Substitutions in an antibody Fv against a bacterial expansin-like protein

The target is a bacterial expansin-like EG45 domain-containing protein: MVAAINQADYATAAWCGACVDVTGPNGTVKVRIVDRCPGCVKGDLDLSRQAFEKIATLSAGRVPITWRESSCDVSGPLAYHFKDGANAFWTAIQIRNHRYPIAKVEAQVNGAYANIARVDYNYFIQTSGLGPGPYALRVTDTRGHVIEDTGIALGDNVTRTGAAQFPSCP

The starting design is an antibody Fv: VH: EVKLVESGGGLVKPGGSLKLSCAASGFTFSGSVMSWVRQTADKRLEWVASINSGSYSFYSGSVKGRFTISRDIARNILYLQMSSLRSEDTAMYYCARSQNPDVLFAYWGQGTLVTVSA VL: DVVVTQTPLSLPVSLGDQASISCRSSQSLLESNGNSILEWYLQKPGQSPKLLIYKVSNRFSGVPDRFSGSGSGTDFTLKISRVEAEDLGVYYCFQLVTSLLTFGGGTKLEIK

A model of the two together, with the target as the first chain:
Amino acid sequence: MVAAINQADYATAAWCGACVDVTGPNGTVKVRIVDRCPGCVKGDLDLSRQAFEKIATLSAGRVPITWRESSCDVSGPLAYHFKDGANAFWTAIQIRNHRYPIAKVEAQVNGAYANIARVDYNYFIQTSGLGPGPYALRVTDTRGHVIEDTGIALGDNVTRTGAAQFPSCP
Amino acid sequence: EVKLVESGGGLVKPGGSLKLSCAASGFTFSGSVMSWVRQTADKRLEWVASINSGSYSFYSGSVKGRFTISRDIARNILYLQMSSLRSEDTAMYYCARSQNPDVLFAYWGQGTLVTVSA
Amino acid sequence: DVVVTQTPLSLPVSLGDQASISCRSSQSLLESNGNSILEWYLQKPGQSPKLLIYKVSNRFSGVPDRFSGSGSGTDFTLKISRVEAEDLGVYYCFQLVTSLLTFGGGTKLEIK
């Protein structure tokens, strides 16, 4: 169950990987935002066929919807994906398998956490690198939950598994 | 014009300490990756340490725990504090500045000589 | 630990000759995106090293077009099409693989 989000809401990539409940004429479905829809207007979602069928008759093509942030149905801990080309002097990290949207990501520098900026394609990038690793990372979701993971090893186009997941209870 | 001038080299006994400086001009010092690279008497080059724009410090395995790279952004000075010096630390020490992540040592200073001898 | 081997260690030439210097890494430099961080430096007598080539084949600003770099994976070559007196000195390759920073041992280009 996936959807693309309109360009205006996508602007900061904050919704990429997040889950939303979409309500249409025939019901509600939970979808994960996995892409953007450049041709959509603010407030629009472009649902997969499977998701669309849960809220409307497929022949309708386009229907009025409402949607709101919801928790993703995930199992297991956060995952940390290092972008292709990542190295000690240029490091890009994407947070995956997260229950709630990600508000910020920080890396420990000299015993203190410092922010890593989010970019348009849903990576958190230090353009001068985070060093050789392994890293201590602190991830905050949009609901204020905080996870600290240590021992996250640098790699080129690799995914590392963390030790914890955001709580499932509201 | 990028200009890098190292100083503070000299003769020191094993186990001793020395602090190198690199005066920098002609670029945005705080936004650059700065490095120390050394050249031993056999002309081999070895990366020593780097400090990035976010103040992350990175060290080669041969110096980690003994050397500290730091910077004074207000004065545009890069430092290398060397401690527990060994004879194999004898080298010409160069300060280097990156141009971008693909080019770490785009600009080099003239070097300052460190000799560790009993 | 990555070993970087340059050959030859010494390359005697006559002015006007073509020169070719090899850099071989014990570990592939090919990143998932198809790029390699492989650089070439020249240290002239009495001077600090100067950058010639970055990312395998790109000439740095002010470097004459008689210098060219090539290669992929583990094997890389610097070529000088017509050696001039100002080209004499020691050539070093440099590589970055994730977090491993390694210089080659150097190749001395000198007059026969």

Residues are numbered sequentially along each chain. All structures and binding outcomes here are computed predictions, not laboratory measurements.

How does the starting design sit? It covers mostly target loops. Heavy-chain V33, S50, F58 and L104 and light-chain L96 and L101 surround target F89. Heavy-chain CDR-H2 follows the target from S128 to P132, while light-chain CDR-L1 meets D84 and D156. This design is the first incumbent, the running best on which each candidate is built.

What happens with heavy-chain F to T at position 58 and L to R at position 104? The candidate is expected to be a much weaker binder. Both original residues touch target F89, and F58 also covers L130, G131 and P132. The variant cannot be placed reliably. Shrinking one neighbour of F89 and charging another plausibly spoils a hydrophobic enclosure.

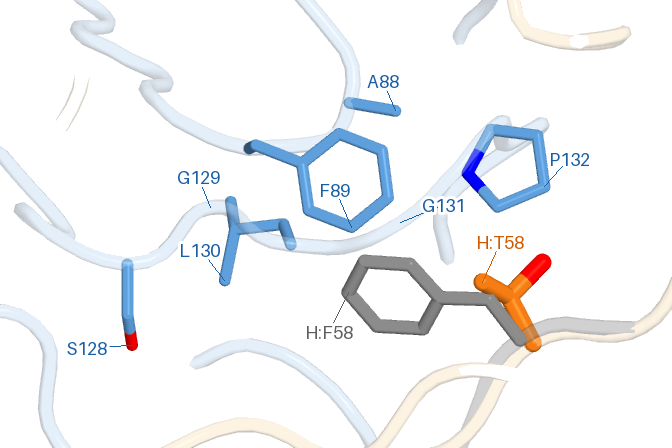
Heavy-chain F58T, laid onto the earlier pose near target F89 and P132, with the old side chain gray, the new one orange and target residues blue. These views use one predicted model apiece and draw its polar contacts as dashes; only those that persist from model to model count as bonds in the text.

How about heavy-chain Y to V at position 56 with light-chain S to H at position 32? Predicted binding hardly changes. Valine only grazes target V109 and L130, where tyrosine rested firmly. Histidine stays against target D84 and trades hydrogen bonds to D156 for one to N157. The effects may be small or may cancel. The incumbent stays.

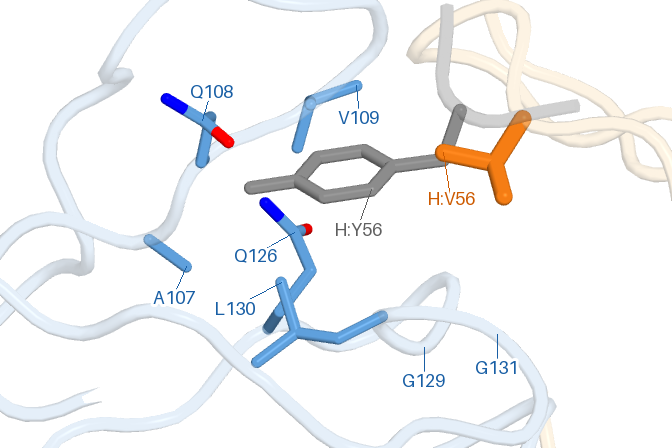
Heavy-chain Y56V beside target V109, L130 and G131.

What of heavy-chain F to L at position 58 with light-chain S to Y at position 32? These substitutions are expected to hurt, and the modelled pose becomes uncertain. Leucine lacks the flat ring that lay against target F89 and P132, while tyrosine may be too bulky for serine's place beside D156. Either could be responsible.

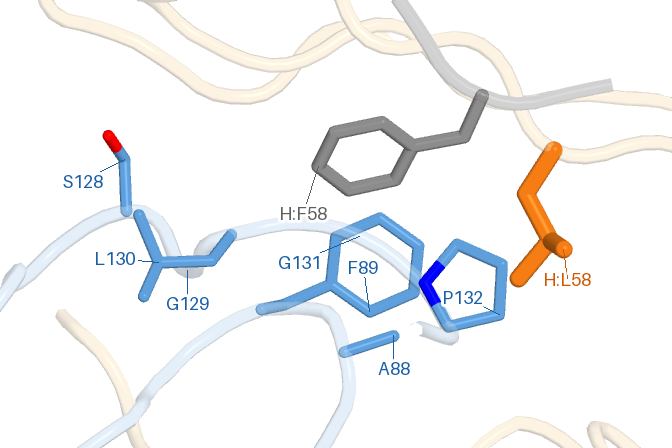
Heavy-chain F58L near target F89, G131 and P132.

And heavy-chain S to L at position 50? A weaker binder is expected. The small CDR-H2 serine sits directly against target F89, and with leucine no dependable pose emerges. The likely cause is crowding, even though leucine is chemically suited to a phenyl ring.

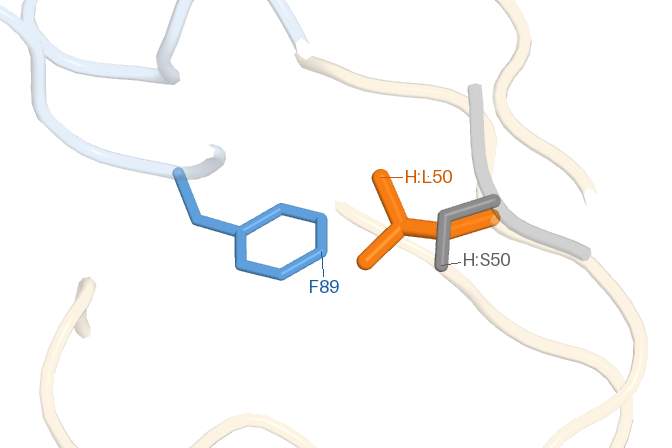
Heavy-chain S50L next to target F89.

What does heavy-chain S to G at position 55 do? It is expected to make little difference. Serine only brushes target V109 and N110, and glycine hydrogen-bonds to N110 through its backbone. This CDR-H2 side chain seems to contribute little, and the incumbent keeps serine.

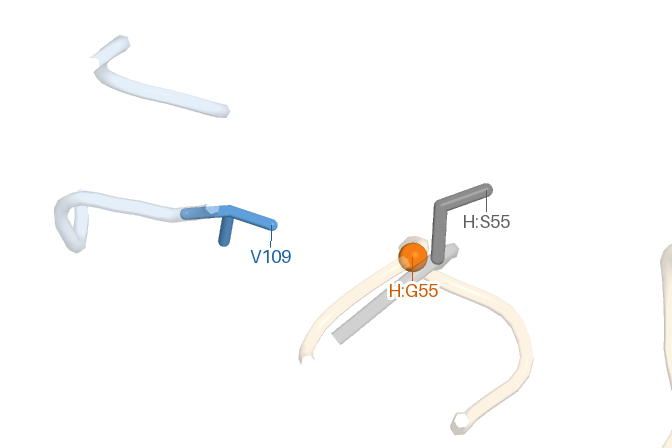
Heavy-chain S55G near target V109.

How does heavy-chain N to Y at position 52 fare with light-chain S to V at position 32? The pair is expected to hurt badly, leaving the pose unresolved. Asparagine hydrogen-bonds to target S128 and the backbone of S128 and G129, an arrangement a long aromatic probably cannot reproduce. Valine also removes the hydroxyl facing target D156, so the blame cannot be assigned.

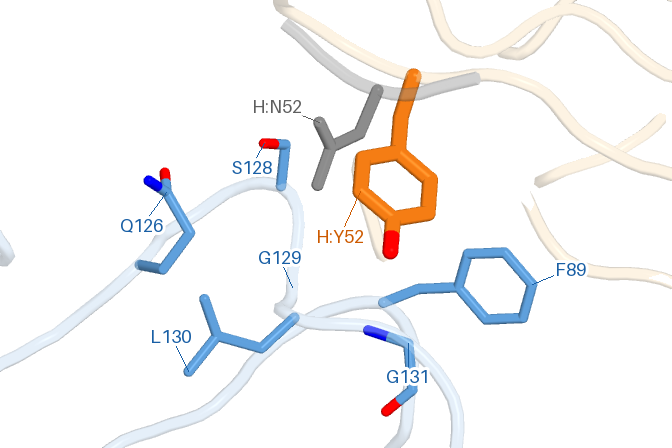
Heavy-chain N52Y by target S128, G129 and L130.

What follows from heavy-chain S to T at position 50 and F to I at position 58? This candidate is expected to be a weaker binder. Both positions border target F89, and the new arrangement is unclear. Threonine may crowd that ring, and isoleucine may cover it less well than phenylalanine does.

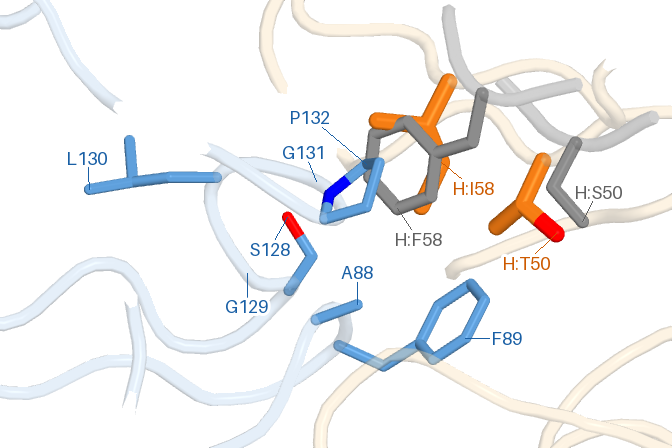
Heavy-chain F58I and S50T around target F89 and P132.

And heavy-chain Y to R at position 56? Expect a far weaker binder, with no trustworthy pose. Tyrosine lies on target V109 and L130. Since valine was tolerated here in a paired substitution, the trouble is probably a long, charged side chain on a hydrophobic patch, more than the missing ring.

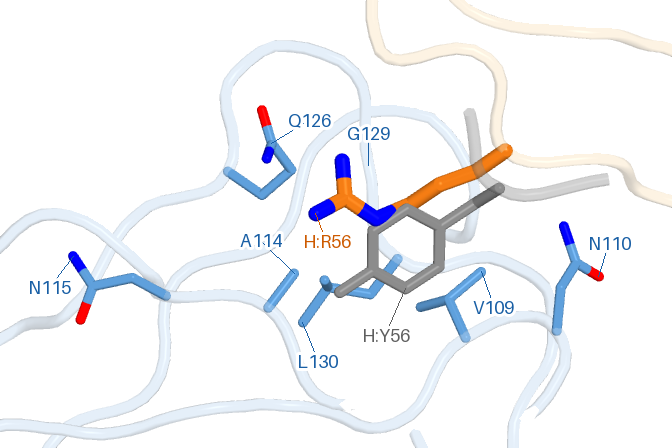
Heavy-chain Y56R near target V109, N110 and L130.

What about light-chain E to R at position 31 with S to D at position 99? Together they are expected to help, and this candidate becomes the incumbent. In CDR-L1, glutamate barely reaches target G85, N87 and D156, whereas arginine leans on G85 and hydrogen-bonds to its backbone. Removing a negative charge near D156 may also ease repulsion. In CDR-L3, aspartate touches target P132 just as serine did, so its contacts suggest no advantage.

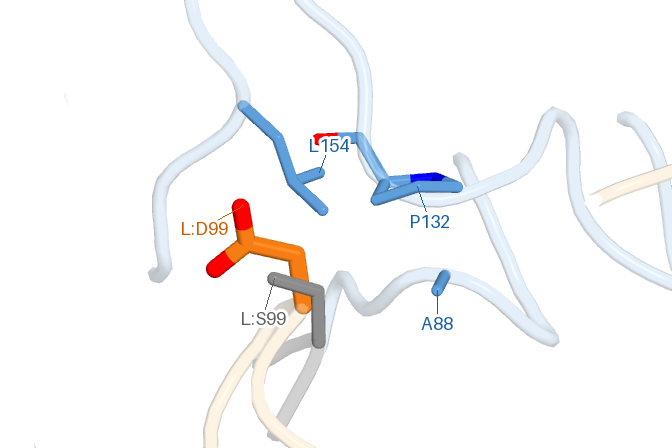
Light-chain S99D beside target A88, P132 and L154.

What comes of heavy-chain G to D at position 54 and light-chain T to N at position 98? The combination is expected to hurt. Glycine scarcely meets target S128, and aspartate adds a hydrogen bond to Q126. Asparagine keeps threonine's backbone bond to target A88 but loses its contact with L154. That lost packing, or the cost of partly burying a charge, may outweigh the new bond.

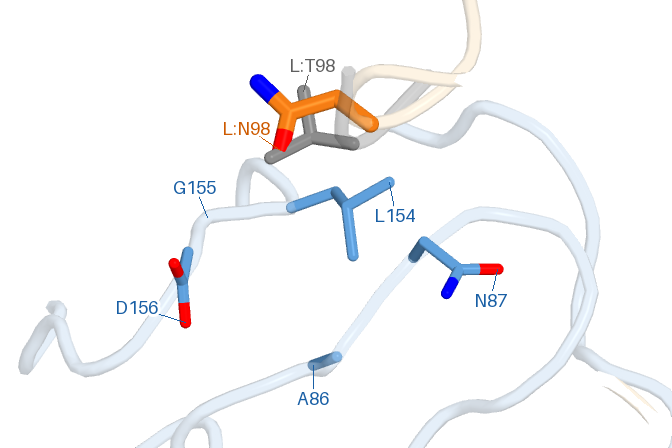
Light-chain T98N near target N87, L154 and D156.

How does heavy-chain F to W at position 58 turn out? It is expected to give a stronger binder, and tryptophan joins the incumbent. The larger ring keeps target F89, G131 and P132 and reaches A88 while giving up L130. Nearby, heavy-chain N52 loses a hydrogen bond to target S128 and the backbone of heavy-chain S53 gains one. A broad aromatic face appears to suit this site, consistent with the poorer candidates carrying threonine, leucine or isoleucine.

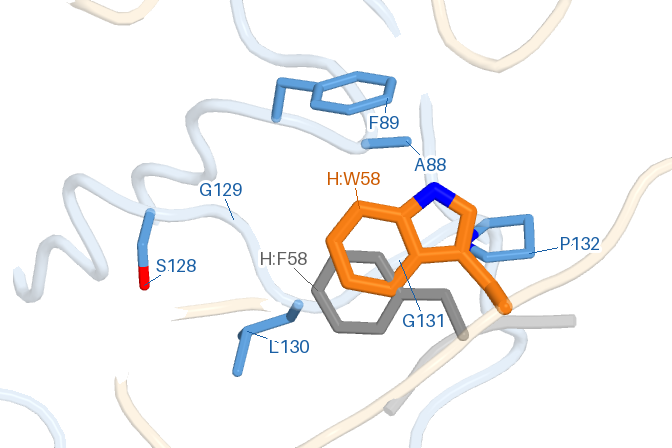
Heavy-chain F58W among target A88, F89, G131 and P132.

What about light-chain T to S at position 98 with L to A at position 101? A much weaker binder is expected. Serine retains the backbone bond to target A88 but no longer touches L154, and alanine falls short of F89. Light-chain L96 also leaves target N87. Trimming both CDR-L3 side chains probably opens gaps at the interface.

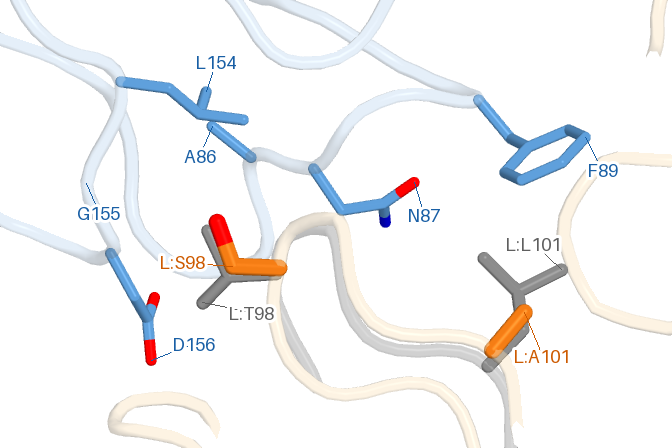
Light-chain T98S and L101A near target N87, F89 and L154.

And light-chain R to A at position 31? The expected binding is about the same, so arginine stays. Alanine loses the hydrogen bond to target G85 and only skims G85 and D156. Light-chain N33 picks up contact with G85, while heavy-chain W58 slips off target A88. Arginine's bond thus seems dispensable, and the earlier gain may owe more to removing glutamate or adding light-chain D99.

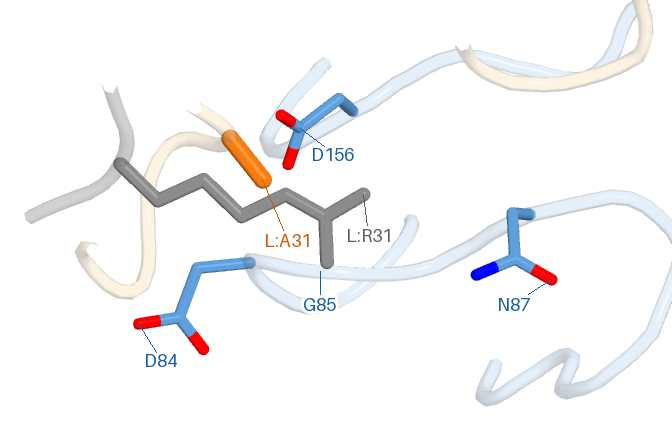
Light-chain R31A beside target D84, G85 and D156.

What happens with heavy-chain G to L at position 54 and light-chain T to L at position 98? The candidate is expected to be a stronger binder and replaces the incumbent. Heavy-chain L54 rests on target V109 and Q126, where glycine had no lasting contact. Light-chain L98 preserves the A88 backbone bond and spreads from target L154 across G155 and D156. Light-chain R31 loses its bond to G85. Added nonpolar packing plausibly explains the gain, though neither leucine is tested alone.

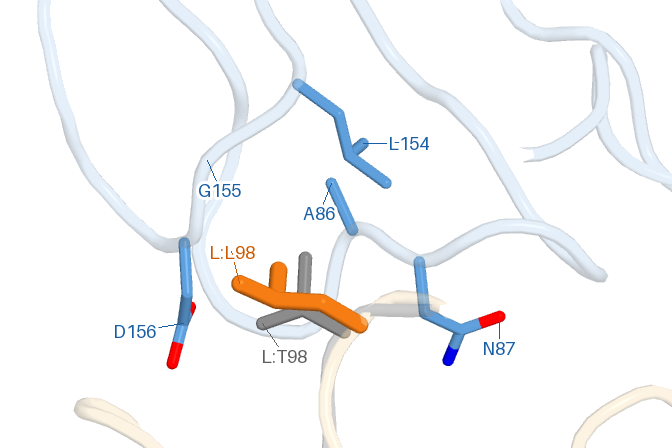
Light-chain T98L by target L154, G155 and D156.

Which design is best overall? This last incumbent, with heavy-chain L54 and W58 and light-chain R31, L98 and D99, has a confidently modelled interface and is expected to be a far stronger binder than the start.

Its sequence is: VH: EVKLVESGGGLVKPGGSLKLSCAASGFTFSGSVMSWVRQTADKRLEWVASINSLSYSWYSGSVKGRFTISRDIARNILYLQMSSLRSEDTAMYYCARSQNPDVLFAYWGQGTLVTVSA VL: DVVVTQTPLSLPVSLGDQASISCRSSQSLLRSNGNSILEWYLQKPGQSPKLLIYKVSNRFSGVPDRFSGSGSGTDFTLKISRVEAEDLGVYYCFQLVLDLLTFGGGTKLEIK

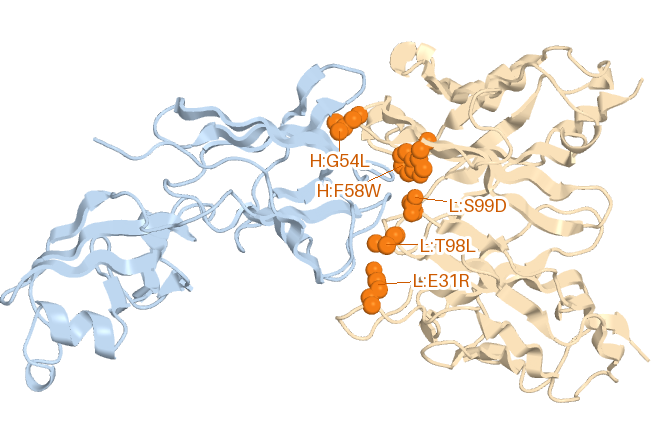
The final complex, target pale blue and binder pale orange, with side chains that differ from the start as orange spheres.

What does this target want from a binder? The predictions favor a close, largely hydrophobic enclosure of target F89: a broad aromatic at heavy-chain 58, a small serine at heavy-chain 50, and retained leucines at heavy-chain 104 and light-chain 101. They favor keeping heavy-chain N52 and S53 for hydrogen bonds to target S128 and G129. Leucines at heavy-chain 54 and light-chain 98, supported only as a pair, extend the packing over target V109 and L154. Heavy-chain 55 and light-chain 31 look more forgiving. The predictions argue against arginine at heavy-chain 56, extra bulk at heavy-chain 50 and, on paired evidence, shortening or charging the hydrophobic side chains around F89.